The target is a CARDB domain-containing protein from a Planctomycetota bacterium, and the sequence used may be just one domain of it. Its binding site spans strands and loops rich in aspartate, with a few hydrophobic side chains among them. The binder is a nanobody, and both chains are numbered sequentially as shown.

Target: MAGTLPRTATVVLAAVLIASSGCGRRSDIDLTFDHGLRSSPTPPTSLVPLTLSFDIINDSLDDVDNVEWVINRDGVAFKSGIIGHIDDGDFDFGTVSFTETAGSHIYEFVIDPANRIRERSEDNNVSVITVVVPPGGTG

Starting nanobody: QVQLQESGGGLVQAGGSLRLSCAASGNTRLVRYVGWYRQAPGKEREFVAAIAKKGKTDYADSVKGRFTISRDNAKNTVYLQMNSLKPEDTAVYYCASLGGRYWGQGTQVTVSS

The two are predicted to dock like this:
């Protein structure tokens, strides 16, 4: 199968719920991404590590600390981390690398999954890609 | 409000170089993250390169090693140095800030073979 599958036919909508112990849980921060989740190499193989990369933009006038992120794989929690600090109007990025098995895999990147920070645009905090790894050797 | 103005496009032969500029005016404190994007006729706009306020950079795979993004914060200007140009780089190039909220008008880059 020499398929280039179209990226994402369905957008997973994440509702931003602000839950905090404080009154007036209004946040001025909008965490988002410019290009979202990307993978390499292209085309992927099961014999060369697959690298997922992403960006997180602090689209606000306030600094933000301890920005959590997760990547889900085929609907299951897979990788997570914390960006310690992002200046106002700045960005940071990260990568994870691993050997993937043959088959079609869906990766979902989520910024601030616990909704600690209210976001002005909920559709900008989830990025989904599909990576089709061709049959090959096993790692 | 922020206004972004691209310049530096033009016609160049394959293997040549161009330097694009993205000059910001208005409320330039809002110009933090800046990205370059391009759109060829009949194609979707695609990411080229970005630079953070403190200078961290990111590049599309198709341009890594050939393009270099930089900024001069004192001049509120971001630059895209494009080397080893290929016909596939032909497009209108746009700069944008704040996740694409402010876009320039675009500058044409044409690479002839």

All structures and binding effects here are computed, not measured, and may be mistaken.

At the start, binder R32 and K53 form salt bridges with target D88, and binder K54 with target D87. Binder Y33 and Y37 hydrogen-bond to target D34, while binder F47 and D58 meet target H35. Below, substituted residues are always the binder's, and the residues they contact are the target's.

Problem 1. In CDR2, K56 only grazes target F91 and D92. What does K56->R do?

Solution. It is predicted to impair binding, and the starting nanobody remains the best design so far. No reliable pose emerges, so contacts cannot explain why a substitution that keeps the charge fares worse.

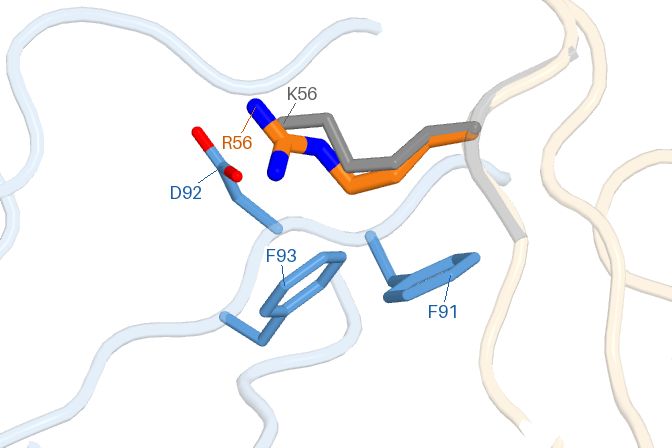
K56->R is overlaid on the earlier pose near target F91, D92 and F93, with the old side chain gray, the new one orange and target residues blue. These views use one predicted model apiece and draw its polar contacts as dashes; only those that persist from model to model count as bonds in the text.

Problem 2. K56 lies at the edge of target F91 and D92, and L98 in CDR3 brushes D59. How does K56->R + L98->R fare?

Solution. The pair is predicted to improve binding, and both substitutions carry forward. R56 forms a salt bridge with D90, rests on F91 and hydrogen-bonds to its backbone. R98, although near the like-charged R120, pairs with D28 and D59 and adds a backbone hydrogen bond to D59. Only L98->R separates this round from the first, so a new CDR3 anchor probably makes the difference.

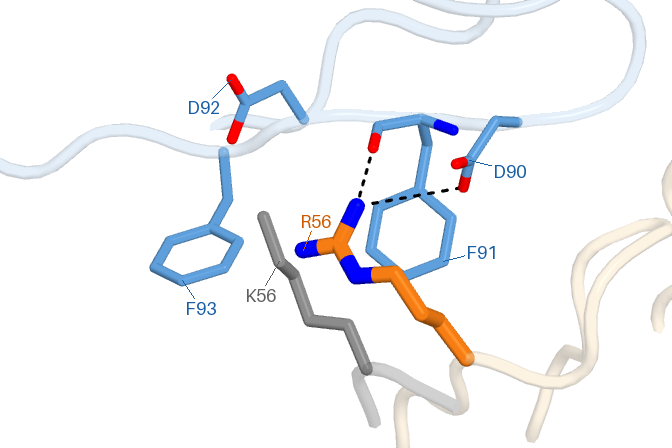
K56->R is shown with target D90, F91, D92 and F93.

Problem 3. L30 rests on target L61, and Y33 contacts D34, I57 and F91. R56 holds D90 and F91, and R98 holds D28 and D59. What follows from L30->P + Y33->F + R56->F + R98->G?

Solution. Predicted binding is severely impaired, and no dependable pose is found. Two positive charges and the hydroxyl of Y33 vanish together, plausibly leaving target aspartates without partners, but no single substitution can be blamed.

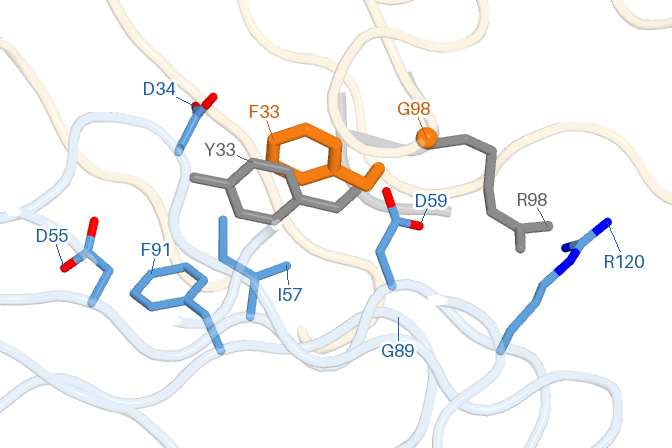
Y33->F and R98->G are overlaid on the earlier pose with target D34, D55, I57, D59, G89, F91 and R120.

Problem 4. In CDR1, R32 lies against target L61 and G89 and forms a salt bridge with D88. What is the effect of R32->H?

Solution. This substitution is predicted to impair binding greatly, and the pose becomes uncertain. Histidine is shorter and mostly neutral, so it probably cannot replace the charge pairing with D88.

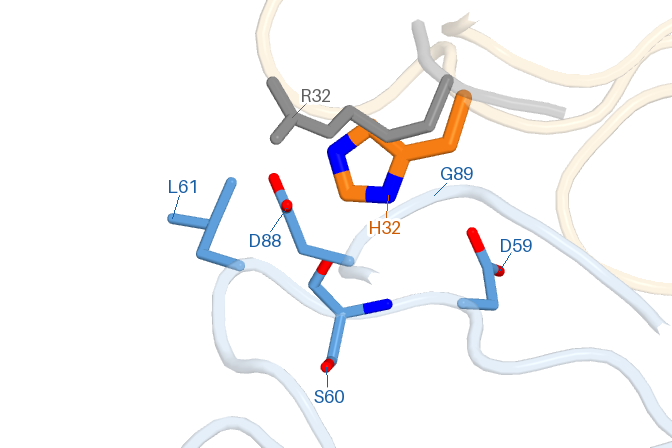
R32->H is shown with target D59, S60, L61, D88 and G89.

Problem 5. Y33 hydrogen-bonds to target D34 and packs against it, I57 and F91, while R98 pairs with D28 and D59. How does Y33->F + R98->W compare?

Solution. A large impairment of binding is predicted, with no trustworthy pose. Phenylalanine lacks the hydroxyl to bond with D34, and tryptophan cannot form salt bridges. Either loss could be responsible.

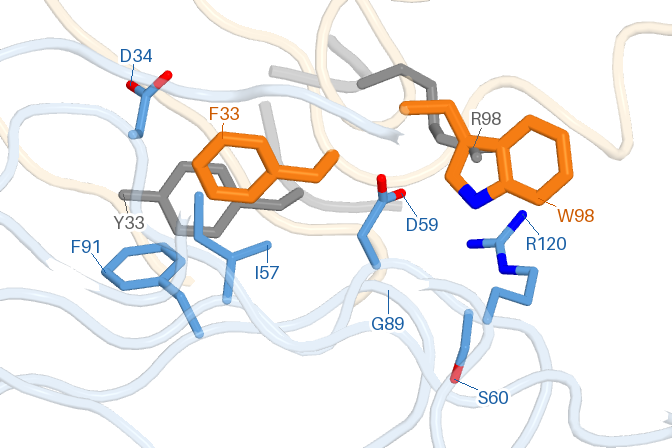
Y33->F and R98->W appear with target D34, I57, D59, S60, G89, F91 and R120.

Problem 6. R32 pairs with target D88, and Y33 spans D34, I57 and F91. In CDR2, A50 skims D34 and A52 sits against D90 and F91. What does R32->Y + Y33->N + A50->Y + A52->Y do?

Solution. The set is predicted to impair binding sharply, and the binder finds no convincing placement. A charge and a well-packed ring are removed, while tyrosines may crowd the space around the former alanines. These effects cannot be separated.

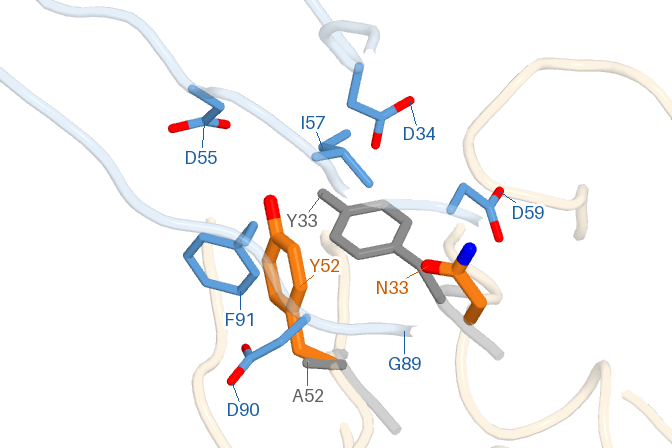
Y33->N and A52->Y are overlaid on the earlier pose with target D34, D55, I57, D59, G89, D90 and F91.

Problem 7. R32 touches target L61 and G89 and pairs with D88. What happens with R32->K?

Solution. Binding is predicted to improve, and K32 joins the best design so far. Lysine keeps the salt bridge and the L61 contact, and now packs against D88 instead of G89. Taken with the histidine result, this suggests that the position needs a positive charge, and that the slimmer lysine may fit better.

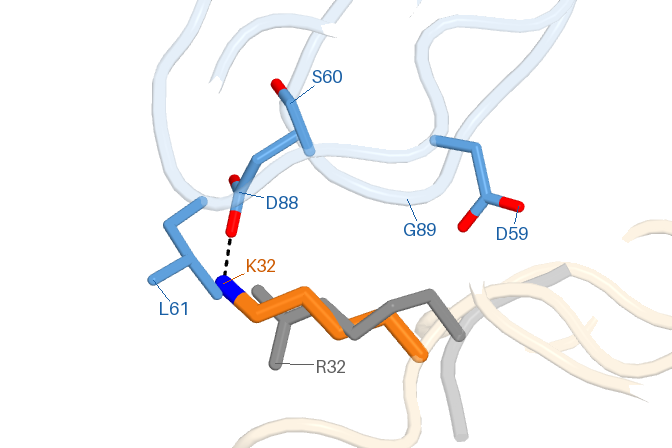
R32->K is shown with target D59, S60, L61, D88 and G89.

Problem 8. A52 nestles against target D90 and F91. How does A52->S fare?

Solution. The added hydroxyl is predicted to impair binding. S52 keeps only the F91 contact, and the pose shifts. Binder K32 and Y33 gain contacts with target D90, and K32 bonds to the backbone of D88. However, binder L30 and K32 leave target L61, and Y33 leaves G89. A nonpolar methyl group probably suits this snug spot better.

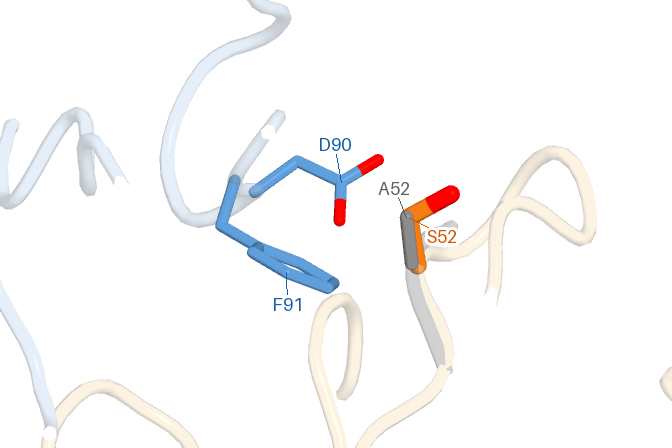
A52->S is shown with target D90 and F91, with the old binder laid onto the new pose.

Problem 9. R29 has no lasting target contact, Y33 meets D34, I57, G89 and F91, and S97 grazes D59. R98 now has a backbone hydrogen bond to D59 and lies near R120. What comes of R29->N + Y33->F + S97->R + R98->Y?

Solution. Together they are predicted to impair binding heavily, leaving the pose unresolved. Every variant carrying F33 has fared this way, which casts suspicion on the missing hydroxyl, though that substitution never appears alone.

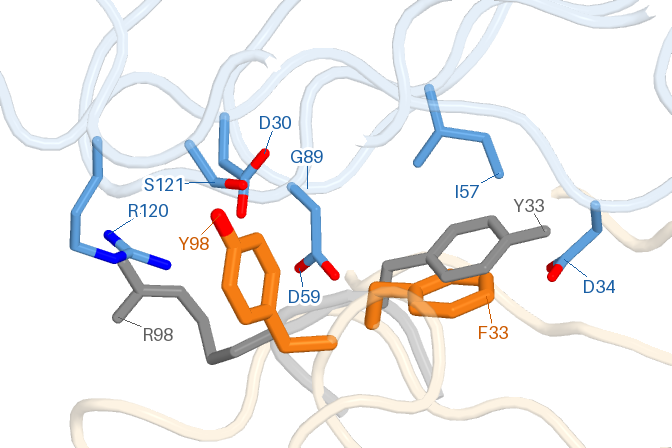
R98->Y and Y33->F are overlaid on the earlier pose with target D30, D34, I57, D59, G89, R120 and S121.

Problem 10. L30 rests on target L61, Y33 bonds to D34, and R56 holds D90 and F91. Binder D58 bonds to H35 and touches F91, close to the like-charged D55. What does L30->T + Y33->R + R56->I + D58->E do?

Solution. The prediction is a major impairment of binding, without a credible pose. Three of the altered residues contact F91, so disruption around that ring is a possible cause.

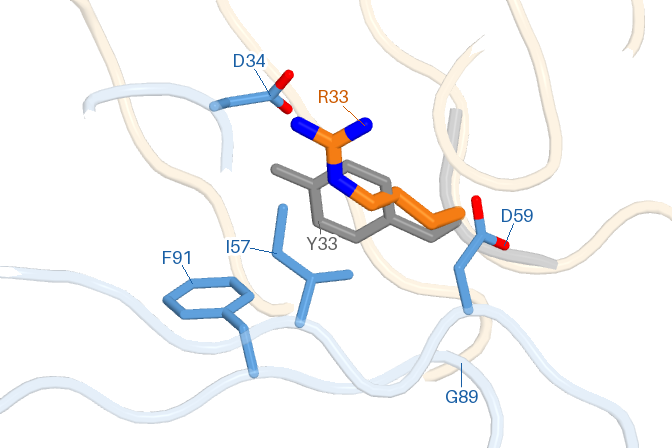
Y33->R is overlaid on the earlier pose with target D34, I57, D59, G89 and F91.

Problem 11. In CDR3, R98 and G99 make backbone hydrogen bonds to target D59, and G100 has no stable contact. R98 and R101 both lie near target R120. How does R98->Y + G99->A + G100->K + R101->K compare?

Solution. The combination is predicted to improve binding, and all four substitutions carry forward. Y98 hydrogen-bonds to D28 and R120 and packs against L61 and R120. A99 touches D30, and both backbone bonds to D59 survive. K100 forms a salt bridge with D34, K101 makes no persistent contact, and binder Y33 now also rests on target D59. Less repulsion from R120 and the added contacts probably both help, but the credit belongs to the set.

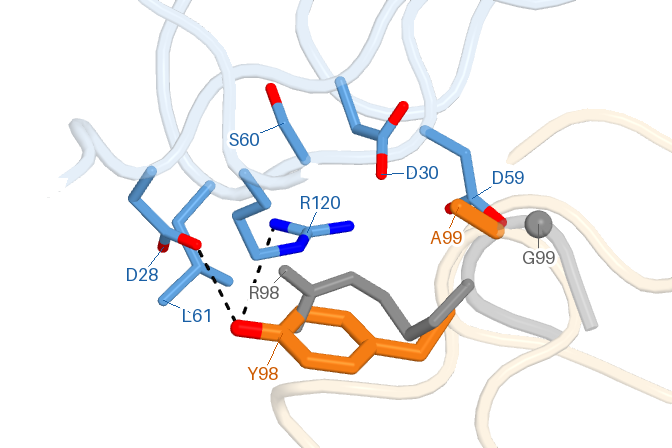
R98->Y and G99->A appear with target D28, D30, D59, S60, L61 and R120.

Problem 12. Binder D58 bonds to target H35 and touches F91 and F93. Binder Y59 skims target H35, S97 skims D59, and Y98 engages D28, D59, L61 and R120. What follows from D58->E + Y59->W + S97->T + Y98->M?

Solution. This round is predicted to impair binding. E58 loses the H35 hydrogen bond and lies near two like charges, D34 and D55. M98 touches L61 and makes backbone bonds to D59 and R120, but loses D28. W59 and T97 hardly reach the target, so positions 58 and 98 are the likelier causes.

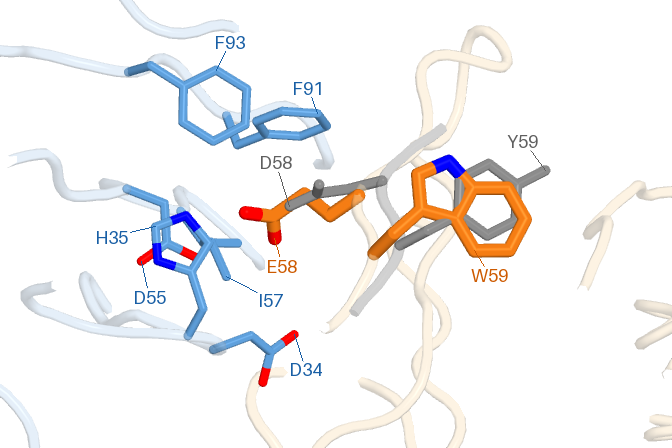
D58->E and Y59->W appear with target D34, H35, D55, I57, F91 and F93.

Problem 13. Y33 contacts target D34, I57, D59, G89 and F91. K53 pairs with D88, rests on G89 and shares a backbone hydrogen bond with it. What does Y33->H + K53->Y do?

Solution. Binding is predicted to be strongly impaired. H33 keeps the hydrogen bonds but stops packing against D34 and G89, while Y53 retains only the backbone bond. Binder K100 trades its D34 salt bridge for a bond to the backbone of target F33, and binder K32 and D58 each lose a packing contact. The damage probably reflects losses around both D34 and D88.

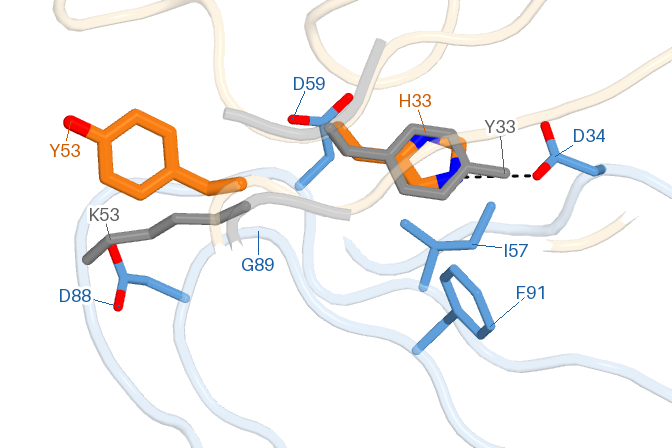
Y33->H and K53->Y appear with target D34, I57, D59, D88, G89 and F91.

Problem 14. K53 holds target D88 and G89, and Y98 contacts D28, D59, L61 and R120. How does K53->L + Y98->G fare?

Solution. The pair is predicted to impair binding. L53 keeps its G89 contacts but cannot form the salt bridge, and G98 keeps only the backbone bond to D59. The backbone bonds apparently cannot make up for the lost side-chain contacts.

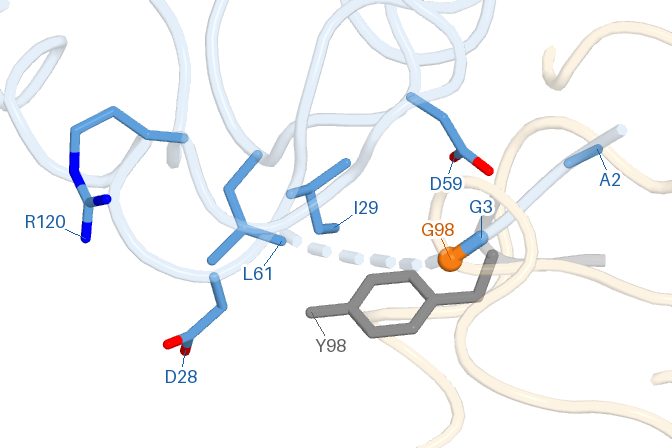
Y98->G is shown with target A2, G3, D28, I29, D59, L61 and R120.

Problem 15. Y33 hydrogen-bonds to target D34 and D59 and packs against both, along with I57, G89 and F91. What is the effect of Y33->R?

Solution. Arginine here is predicted to impair binding. It gains a salt bridge with D34 and still touches I57, D59 and G89, but loses the F91 contact and the backbone bond to D59. Even beside an aspartate, a broad ring with a hydroxyl seems worth more than a charge.

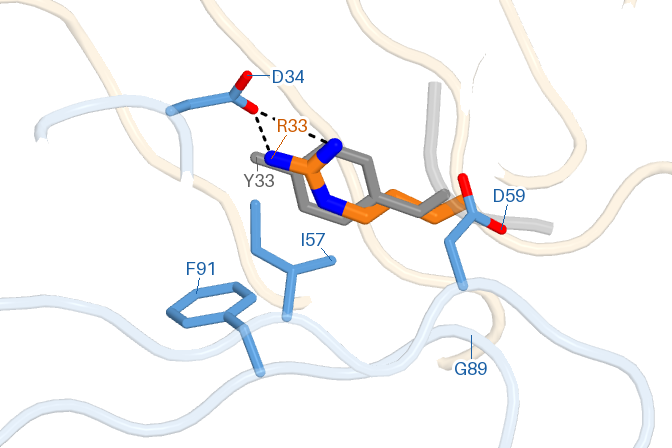
Y33->R is shown with target D34, I57, D59, G89 and F91.

Problem 16. L30 leans on target L61, and S97 just reaches D59. What happens with L30->H + S97->Y?

Solution. A steep impairment of binding is predicted. H30 still touches L61 and Y97 still only grazes D59, so the contacts do not explain the result. Histidine may be a poor partner for a leucine, or the bulky tyrosine may disturb CDR3.

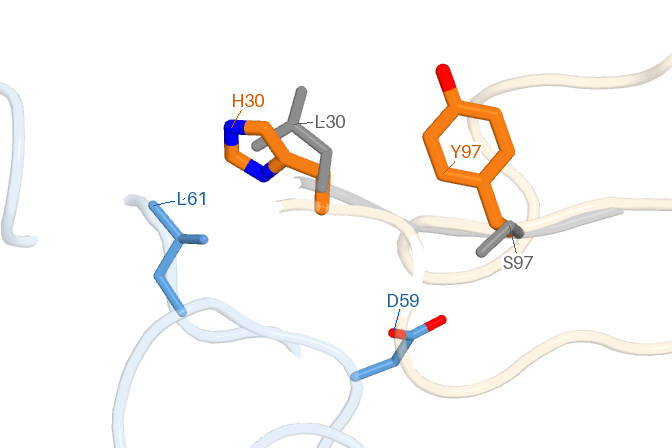
L30->H and S97->Y appear with target D59 and L61.

Problem 17. R56 pairs with target D90, rests on F91 and bonds to its backbone. What does R56->K do?

Solution. Predicted binding is essentially unchanged, and the best design so far keeps R56. K56 holds both F91 contacts but loses the salt bridge. Elsewhere, binder Y59 gains a backbone bond to target H35, and binder K64 nears the like-charged target R38. The D90 salt bridge therefore seems dispensable in this setting.

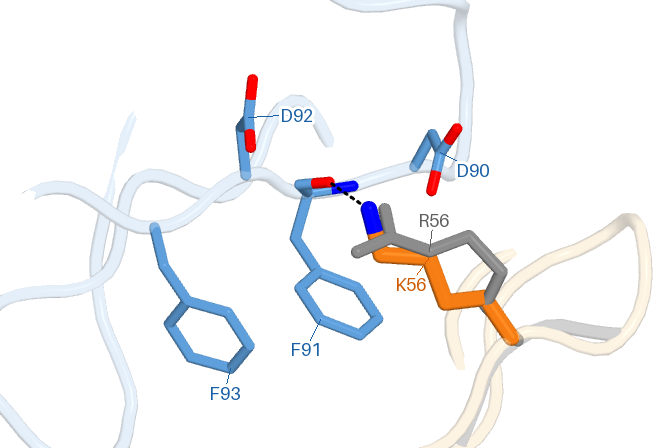
R56->K is shown with target D90, F91, D92 and F93.

Problem 18. Y98 bonds to target D28 and R120, packs against L61 and R120, and makes a backbone bond to D59. How does Y98->P compare?

Solution. Proline is predicted to impair binding severely. P98 loses all those contacts and merely brushes D34. Binder L30 leaves target L61, and binder Y33 stops packing against D59 and G89, despite new contacts from CDR2 to target D87, D92 and R38. Unlike the other residues tried here, proline has a constrained backbone with no amide hydrogen, which probably disrupts the loop's hold on D59.

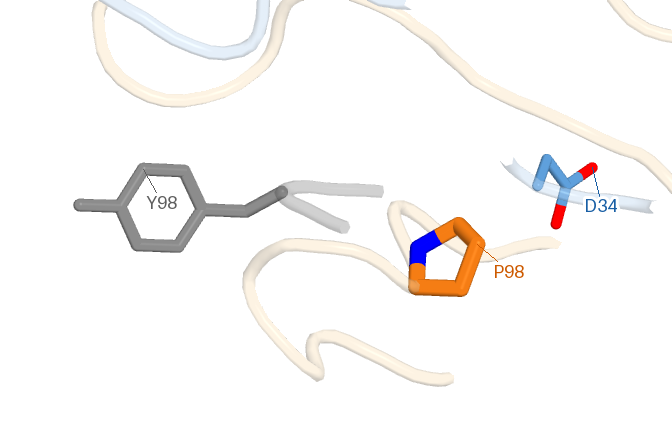
Y98->P is shown with target D34, with the old binder laid onto the new pose.

The best design overall comes from round 11 and differs from the start by R32->K + K56->R + L98->Y + G99->A + G100->K + R101->K. It is predicted to bind far better than the starting nanobody, and its interface is modelled with confidence.

Final nanobody: QVQLQESGGGLVQAGGSLRLSCAASGNTRLVKYVGWYRQAPGKEREFVAAIAKKGRTDYADSVKGRFTISRDNAKNTVYLQMNSLKPEDTAVYYCASYAKKYWGQGTQVTVSS

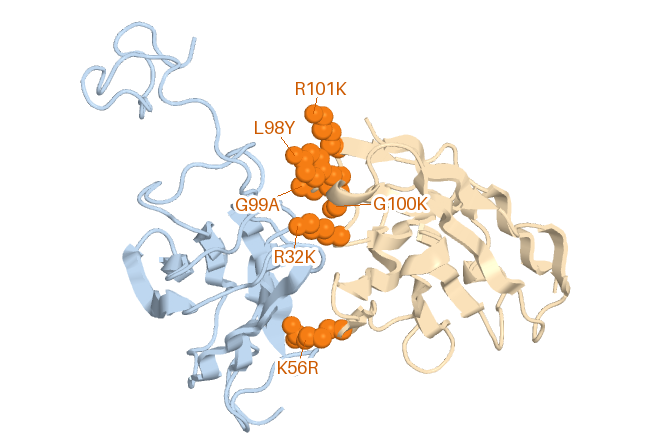
The final complex shows the target in pale blue and the binder in pale orange, with side chains that differ from the start as orange spheres.

For this target, the predictions favor positive charges placed against particular aspartates. Binder K32 and K53 meet target D88, K54 meets D87, and K100 meets D34. At binder position 56, arginine and lysine serve about equally once the rest of the interface is in place.

They also favor two tyrosines that combine packing with hydrogen bonds. Binder Y33 links target D34 to the surface around I57 and F91, and binder Y98 joins target D28, L61 and R120, with the backbone at binder positions 98 and 99 holding target D59. Around these, the best model keeps nonpolar L30 on target L61, small A52 against F91, and short D58 bonded to H35. Framework residues Y37 and F47, never varied, cover target D34 and H35.

The predictions argue against replacing binder Y33, even with a positive residue, and against histidine at 32, serine at 52 or proline at 98. More tentatively, because the evidence comes from combined substitutions, they discourage removing the charge at binder position 53, lengthening the acid at 58, or putting arginines close to target R120.